The target is a protein of the staphylococcal accessory regulator family, from Staphylococcus, and the sequence shown may be a single domain of it. The site in question spans helices, strands and loops, and the binder is a nanobody of 124 residues. Every structure and binding effect described here is computed, not measured, and may be mistaken.

Target sequence: MKLEEALIVSNEVRKAIKRKSKLSAFDYYVWSELISIYIEQDSVIYIKSFVEGISQKTKIDKMKVVTSLKKLDYIGFIHKHKSDIDERKVYLSVDKKQYELFKDLSQSVTEQLKKLH

Starting nanobody: QVQLVESGGGLVQAGGSLRLSCAASRRLSEYYTMAWFRQAPGKEREFVAKILIELDAATYGDSVKGRFTISRDNAEYLVYLQMDSLKPEDTAVYYCAARLRPELRRGEPLPLYWGQGTQVTVSS

In silico complex, binder last:
């Protein structure tokens, strides 16, 4: 794929995400990664481990990931919890309404990408 | 206390289908995940399929994706594994596994409970 074609596709993806969710592409990526890990793993997702994992995978600063998670929690797309056993530990979860919202949005974005190709 | 009992195993020809059942001793709403694993002779136990109960969200191992479907019973005590397009390499003992909901543990890892297994044999 040529550079100018990649830039066009990238801009259309960014626009679709912003239109549907009002999220930046990075916030959407963080949201999608959390959902994917949440449904695939049999264990609690601690915020520290998640942030380190995303930062290592993307080479993006941990504070940008933390800021993204705060935004997602504030708008109600995910939940952040303090542990009753150890208040220093924060874990993440997704409820059914949030999961269904993500599926609907993800399908809409995917369908828009298919139209570009 | 959690008890899991698998059933539905047996002998089937390649290309055939089987449906496994896992009977849970607790109502499914009390579980976080229900899963199927399998172990062929001389091999390590392999992840097959999982359902995250609250979300009704399924995930599959690469070797079975598109051929196997995990589902749950409306009566809320049974989880199924529908196995289609069976191959000789699917021959294994199939185990049901489960974790209880994490609210009881407040974010701590929960133990994985296992059934005793059911044999599936796929002949060529």
């Amino acid at each position: 794929m040529k550079l100018e074609e990649a830039l066009i596709v990238s801009n259309e993806v960014r626009k679709a995400i912003k239109r549907k969710s009002k999220l930046s592409a990075f916030d959407y990526y963080v949201w999608s990664e959390l959902i994917s890990i949440y449904i695939e793993q049999d264990s609690v997702i601690y915020i520290k481990s998640f942030v380190e994992g995303i930062s290592q995978k993307t080479k993006i600063d941990k504070m940008k990931v933390v800021t993204s998670l705060k935004k997602l929690d504030y708008i109600g797309f995910i939940h952040k919890h303090k542990s009753d056993i150890d208040e220093r530990k924060v874990y993440l979860s997704v409820d059914k309404k949030q999961y269904e919202l993500f599926k609907d949005l993800s399908q809409s974005v995917t369908e828009q990408l298919k139209k570009l190709h | 206390q959690v008890q899991l009992v698998e059933s539905g195993g047996g002998l089937v020809q390649a290309g055939g289908s089987l449906r496994l059942s896992c009977a849970a001793s607790r109502r499914l709403s009390e579980y976080y995940t229900m899963a199927w694993f399998r172990q062929a002779p001389g091999k390590e136990r392999e992840f097959v399929a999982k359902i995250l109960i609250e979300l009704d969200a399924a995930t599959y191992g690469d070797s079975v994706k598109g051929r196997f479907t995990i589902s749950r019973d409306n009566a809320e005590y049974l989880v199924y594994l529908q196995m289609d397009s069976l191959k000789p390499e699917d021959t294994a003992v199939y185990y049901c596994a489960a974790r209880l909901r994490p609210e009881l543990r407040r974010g701590e890892p929960l133990p994985l409970y296992w059934g005793q297994g059911t044999q599936v044999t796929v002949s060529s």

Numbering runs sequentially along each chain, without an antibody scheme. On the target, helices present Tyr38, Ile39, Glu40, Lys96 and Tyr99, strands present His81, Tyr91 and Ser93, and loops carry Asp42 to Val44, Ser83 to Ile85, Val94 and Asp95.

The starting nanobody rests Leu52, Leu55, Ala57 and Thr59 of CDR2 against the helical part, while its Tyr32, Lys50 and Arg99 meet the target's Asp42. Each step mutates the best design so far, the incumbent, and is judged against it.

## Step 1: position 54

Aspartate in place of Glu54, in CDR2, is expected to hurt. The glutamate only grazes the target's Asp95 and Lys96, yet with the shorter acid the complex cannot be modelled reliably. Reach may matter, though such faint contacts explain little. Glu54 stays.

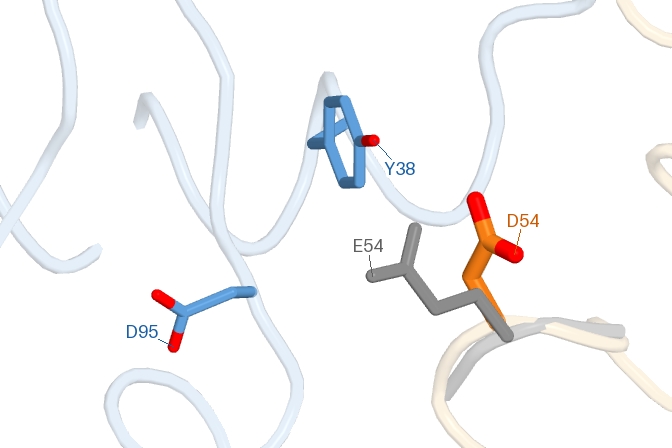
Aspartate in place of Glu54 near the target's Tyr38 and Asp95, with the old side chain gray, the new one orange and target residues blue. Dashes in these pictures mark polar contacts in a single prediction; the text follows the consensus of the predictions, so the two can differ.

## Step 2: position 107

With serine in place of Gly107, the nanobody is expected to be a weaker binder. The backbone of this CDR3 glycine hydrogen-bonds to the target's Tyr46, whereas the variant finds no dependable pose. Glycine allows backbone angles that other residues resist, which the loop may need. It is retained.

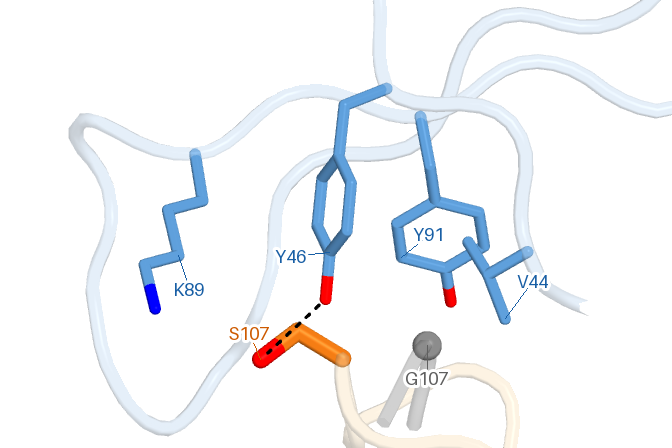
Serine in place of Gly107, with the target's Val44, Tyr46, Lys89 and Tyr91.

## Step 3: positions 32, 55 and 106

Alanine in place of Tyr32, proline in place of Leu55 and lysine in place of Arg106 bring a large predicted loss. Tyr32 lies against the target's Asp42, Leu55 nestles among its Tyr38, Asp95, Lys96 and Tyr99, and Arg106 brushes its Ser83 and Ile85. The variant's placement is uncertain. Losing a ring and a well-seated leucine could each be costly, but the blame cannot be divided. All three mutations are dropped.

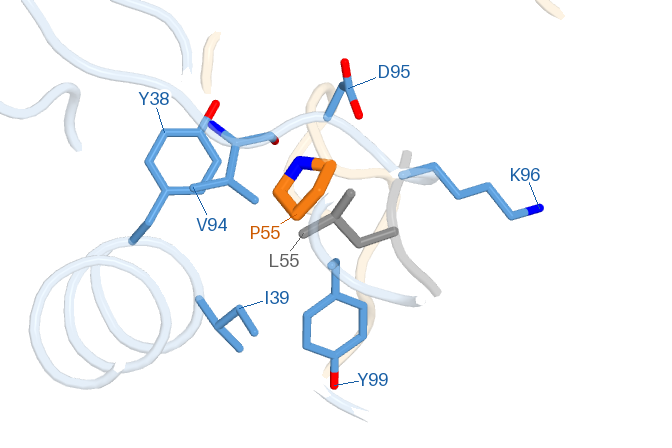
Proline in place of Leu55, among the target's Tyr38, Ile39, Val94, Asp95, Lys96 and Tyr99.

## Step 4: positions 33, 103 and 108

Asparagine in place of Thr33, with aspartates in place of Glu103 and Glu108, is expected to help. The threonine, in CDR1, hardly reaches the target's Asp42, while the asparagine hydrogen-bonds to it, as suits an amide facing a carboxylate. Positions 103 and 108 have no lasting contact before or after, but nearby Arg105 gains a backbone hydrogen bond to the target's Ser83, plus packing and a salt bridge with its Asp84. The shorter acids may resettle CDR3, so credit belongs to the set. All three are carried forward.

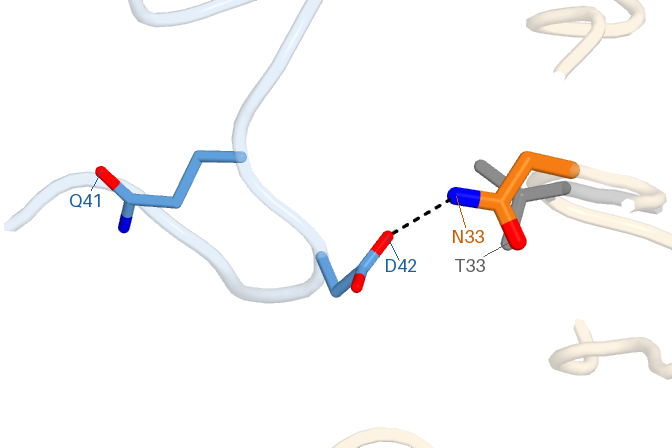
Asparagine in place of Thr33, beside the target's Gln41 and Asp42.

## Step 5: positions 28 and 104

Isoleucine in place of Leu28 and glutamine in place of Leu104 yield a predicted gain. Position 28 stays out of steady contact. Leu104, in CDR3, touches the target's Val44; the glutamine instead lies against Ser83, Asp84 and Tyr91, hydrogen-bonding to the first two and to the Asp84 backbone. An amide suits this polar loop and is the likelier contributor. The nanobody's Glu54 also gains a hydrogen bond to the target's Tyr38, while Arg105 gives up its Ser83 bond and Asp84 packing. Both mutations join the incumbent.

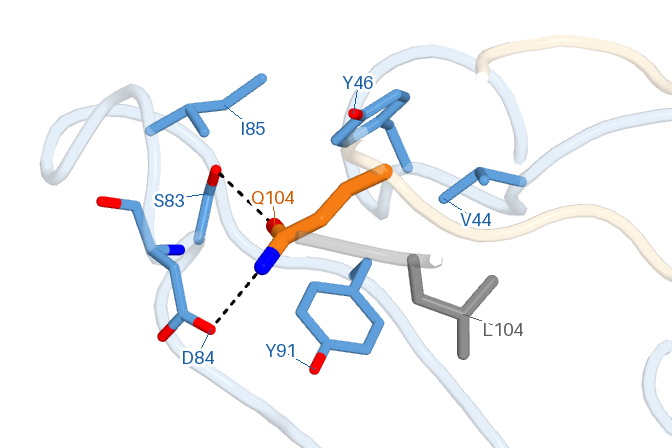
Glutamine in place of Leu104 near the target's Val44, Ser83, Asp84 and Tyr91, with the old binder laid onto the new pose.

## Step 6: positions 31 and 52

Phenylalanine in place of Tyr31 and asparagine in place of Leu52 are predicted to be very harmful. Neither ring at 31 holds a contact. Leu52 presses on the target's Tyr38, but the asparagine only skims Tyr38 and Ile39. The nanobody's Tyr32 gains a hydrogen bond to the Tyr38 backbone, and packing on the target's Asp84 passes from Gln104 to Arg105. In this setting, those shifts apparently fail to repay the lost nonpolar contact. The incumbent stands.

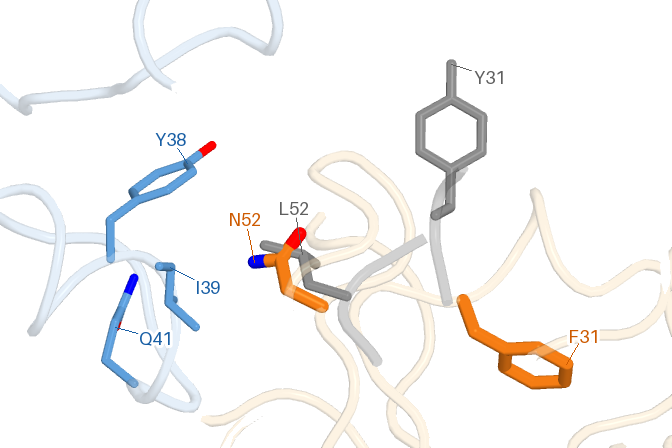
Asparagine in place of Leu52 and phenylalanine in place of Tyr31, with the target's Tyr38, Ile39 and Gln41.

## Step 7: positions 33, 99 and 104

Tyrosines in place of Asn33 and Arg99, with leucine in place of Gln104, are expected to make a much weaker binder. Asn33 has no steady partner in the current model, but Arg99 forms a salt bridge with the target's Asp42 and Gln104 bonds to its Ser83 and Asp84. The replacements supply neither the charge nor the amide, which may be why no convincing complex emerges. None is kept.

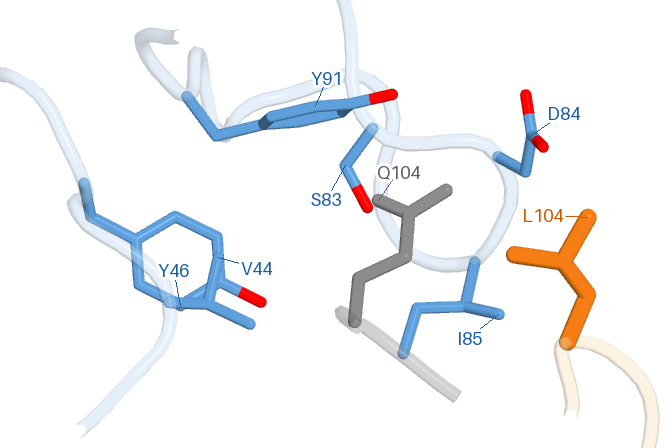
Leucine in place of Gln104 near the target's Val44, Ser83, Asp84 and Tyr91, with the variant laid onto the earlier design's pose.

## Step 8: positions 52 and 55

A large predicted loss follows from tyrosine in place of Leu52 and methionine in place of Leu55. Both leucines lean on the target's Tyr38, and Leu55 also reaches Asp95, Lys96 and Tyr99. The variant cannot be placed with confidence. Its bulkier ring and longer chain remain hydrophobic, which suggests that shape matters here too. The leucines remain.

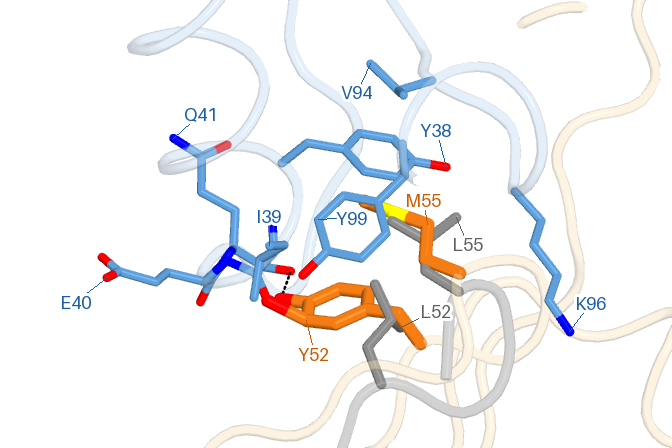
Tyrosine in place of Leu52 and methionine in place of Leu55, with the target's Tyr38, Ile39, Val94, Lys96 and Tyr99.

## Step 9: positions 31, 52 and 104

Phenylalanine in place of Tyr31, asparagine in place of Leu52 and tyrosine in place of Gln104 are expected to give a stronger binder. Tyr104 trades the glutamine's hydrogen bonds for packing against the target's Val44, His81, Tyr91 and Ser93, a broad surface suited to a ring. Phe31 remains free, but Asn52 now lies on the target's Tyr38 and Ile39 and bonds to the Tyr38 backbone. The nanobody's Tyr32 makes a similar bond and leans on Tyr38 too. Glu54 swaps its Tyr38 bond for contact with the target's Asp95, and Arg99 loses its salt bridge.

Only Tyr104 separates this variant from that of step 6, so it accounts for the reversal, perhaps by reseating the whole nanobody. Whether the other two mutations add anything is unknown. All three are adopted.

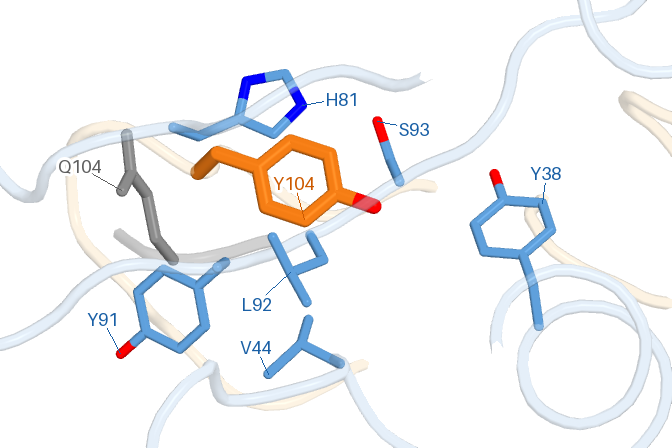
Tyrosine in place of Gln104 against the target's Val44, His81, Tyr91 and Ser93, with the old binder laid onto the new pose.

## Step 10: positions 32, 33 and 54

Tryptophans in place of Tyr32 and Glu54, with tyrosine in place of Asn33, are expected to hurt badly. In the incumbent, Tyr32 and Glu54 hydrogen-bond to the target's backbone at Tyr38 and Lys96 respectively, and Asn33 bonds to its Asp42. The variant has no trustworthy pose, possibly because three larger rings crowd these close polar contacts. It is set aside.

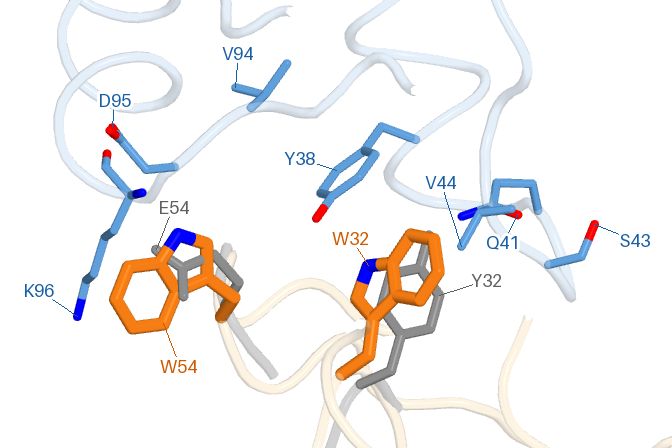
Tryptophans in place of Tyr32 and Glu54, with the target's Tyr38, Ser43, Val44, Asp95 and Lys96.

## Step 11: positions 105 and 110

Phenylalanines in place of Arg105 and Leu110, both in CDR3, are predicted to be severely harmful. Arg105 rests on the target's Asp84 and bonds through its own backbone to Ser83 and Asp84, while Leu110 covers the target's Ser43 and Val44. The variant's position is unresolved. A phenyl ring is a poor partner for an acidic loop, and may also fit the leucine's place badly. Neither is retained.

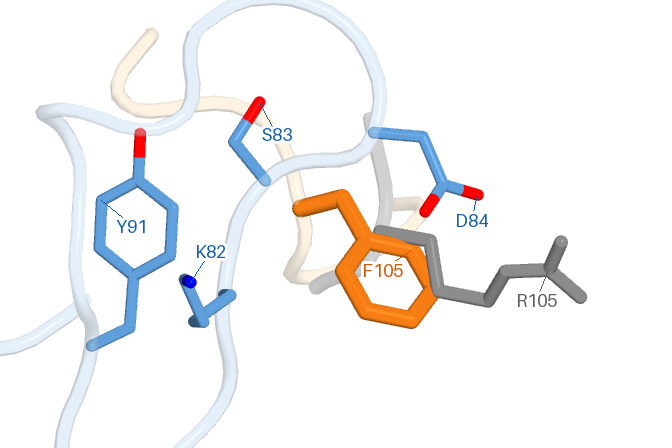
Phenylalanine in place of Arg105, beside the target's Lys82, Ser83, Asp84 and Tyr91.

## Step 12: positions 99, 102 and 105

Threonines in place of Arg99 and Arg105, with tyrosine in place of Pro102, cause a steep predicted loss. Arg99 lies on the target's Asp42 and bonds to its backbone, Pro102 touches Val44, and Arg105 holds the Ser83–Asp84 loop. No reliable arrangement replaces these contacts. Removing two positive charges near aspartates could be responsible, as could losing the proline's restraint on CDR3. The incumbent is unchanged.

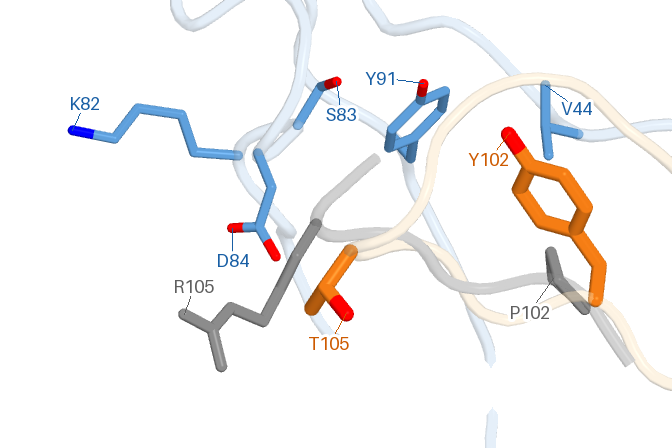
Threonine in place of Arg105 and tyrosine in place of Pro102, with the target's Val44, Ser83, Asp84 and Tyr91.

## Step 13: positions 55 and 56

With asparagine in place of Leu55 and histidine in place of Asp56, the nanobody is expected to be a far weaker binder. Leu55 now sits among the target's Tyr38, Ile39, Val94, Asp95 and Tyr99, while Asp56 just brushes Lys96. The variant lacks a credible pose. A polar amide in that largely nonpolar patch is the likelier fault, although the histidine is not tested separately. Both are discarded.

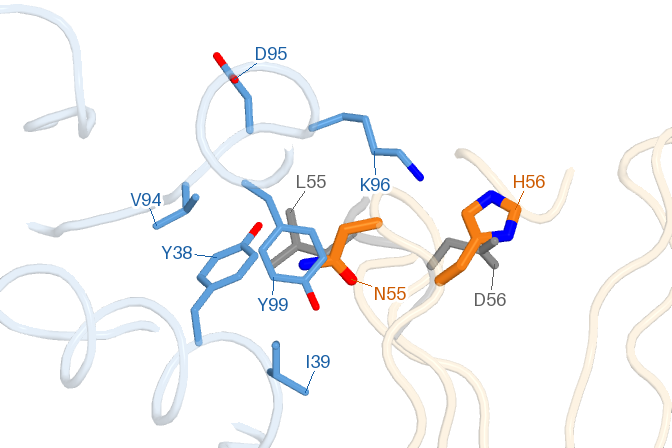
Asparagine in place of Leu55 and histidine in place of Asp56 near the target's Tyr38, Ile39, Lys96 and Tyr99, with the variant laid onto the earlier design's pose.

## Step 14: positions 33 and 108

Serine in place of Asn33 and glutamate in place of Asp108 are expected to hurt considerably. Serine preserves the hydrogen bond to the target's Asp42, and the nanobody's Arg99 regains its salt bridge there. The glutamate loses only a glancing touch on the target's Val44. These contacts do not explain so large an effect. Asn33 and Asp108 stay.

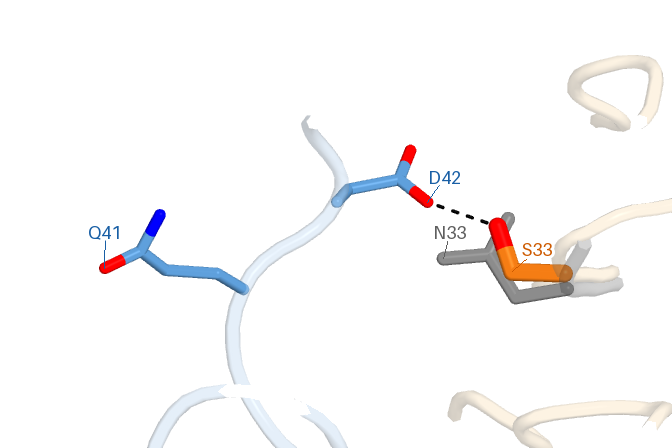
Serine in place of Asn33, beside the target's Gln41 and Asp42.

## Step 15: position 110

Tyrosine in place of Leu110 is, by itself, a large predicted loss. The leucine fits against the target's Ser43 and Val44, whereas the tyrosine keeps no stable contact. The nanobody's Tyr32 picks up packing on the target's Asp42, but Glu54 loses its bond to the Lys96 backbone. Taken with step 11, this suggests that the spot suits a compact aliphatic group better than a ring. Leu110 is kept.

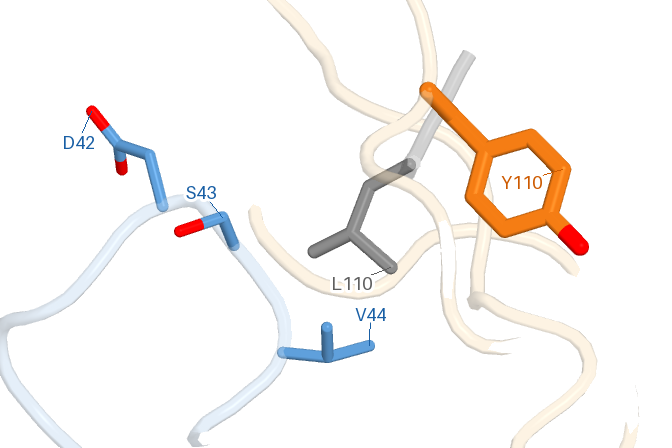
Tyrosine in place of Leu110, near the target's Asp42, Ser43 and Val44.

## Step 16: position 50

Arginine in place of Lys50, in CDR2, is predicted to be helpful. It keeps the lysine's salt bridge with the target's Asp42 and hydrogen bond to the Glu40 backbone, while its packing moves from Glu40 to Asp42. Around it, Asn33 bonds to the Asp42 backbone and Arg99 recovers its salt bridge. Tyr32 gains contact with the target's Ser43 but loses its Tyr38 backbone bond, and Asn52 leaves the target's Ile39. The broad guanidinium group probably organizes the contacts around this acidic loop better than an amine does. The mutation is adopted.

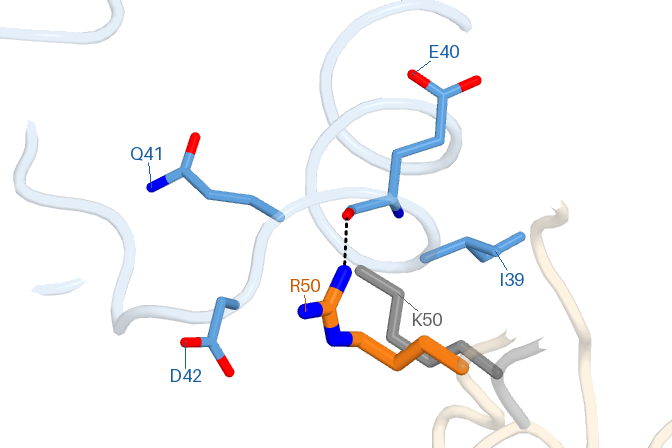
Arginine in place of Lys50, with the target's Ile39, Glu40, Gln41 and Asp42.

## What the target asks of a binder

The design from step 16 is the best overall. Its interface is modelled with confidence, and it is expected to be a much stronger binder than the starting nanobody.

Final nanobody: QVQLVESGGGLVQAGGSLRLSCAASRRISEFYNMAWFRQAPGKEREFVARINIELDAATYGDSVKGRFTISRDNAEYLVYLQMDSLKPEDTAVYYCAARLRPDYRRGDPLPLYWGQGTQVTVSS

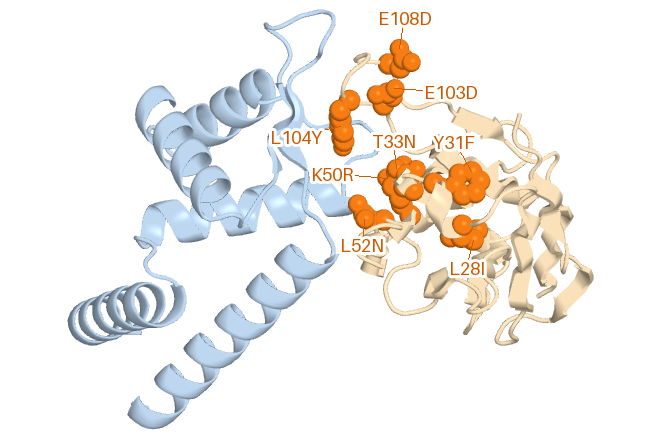
The whole final complex, with the target pale blue, the binder pale orange and the side chains that differ from the start as orange spheres.

The predictions favor positive charge and hydrogen-bond donors around the target's Asp42, supplied by the nanobody's Arg50, Arg99 and Asn33, with Tyr32 alongside on Tyr38 and Ser43. At the patch formed by the target's Tyr38, Ile39, Val94 and Tyr99, they favor leucine at 55, flanked by Ala57 and by a Glu54 that reaches the Lys96 backbone. In CDR3 they favor tyrosine at 104 across the target's Val44, His81, Tyr91 and Ser93, with Pro102 and Leu110 also on Val44 and Arg105 on Asp84. Asparagine at 52 succeeds only in the company of Tyr104.

The clearest things to avoid, each tested alone, are tyrosine at 110, a shorter acid at 54 and serine for the glycine at 107. Replacing Leu55, removing the arginines at 99 and 105, and adding large rings at 32, 33, 52 or 54 also go with heavy predicted losses, though always in combination with other mutations.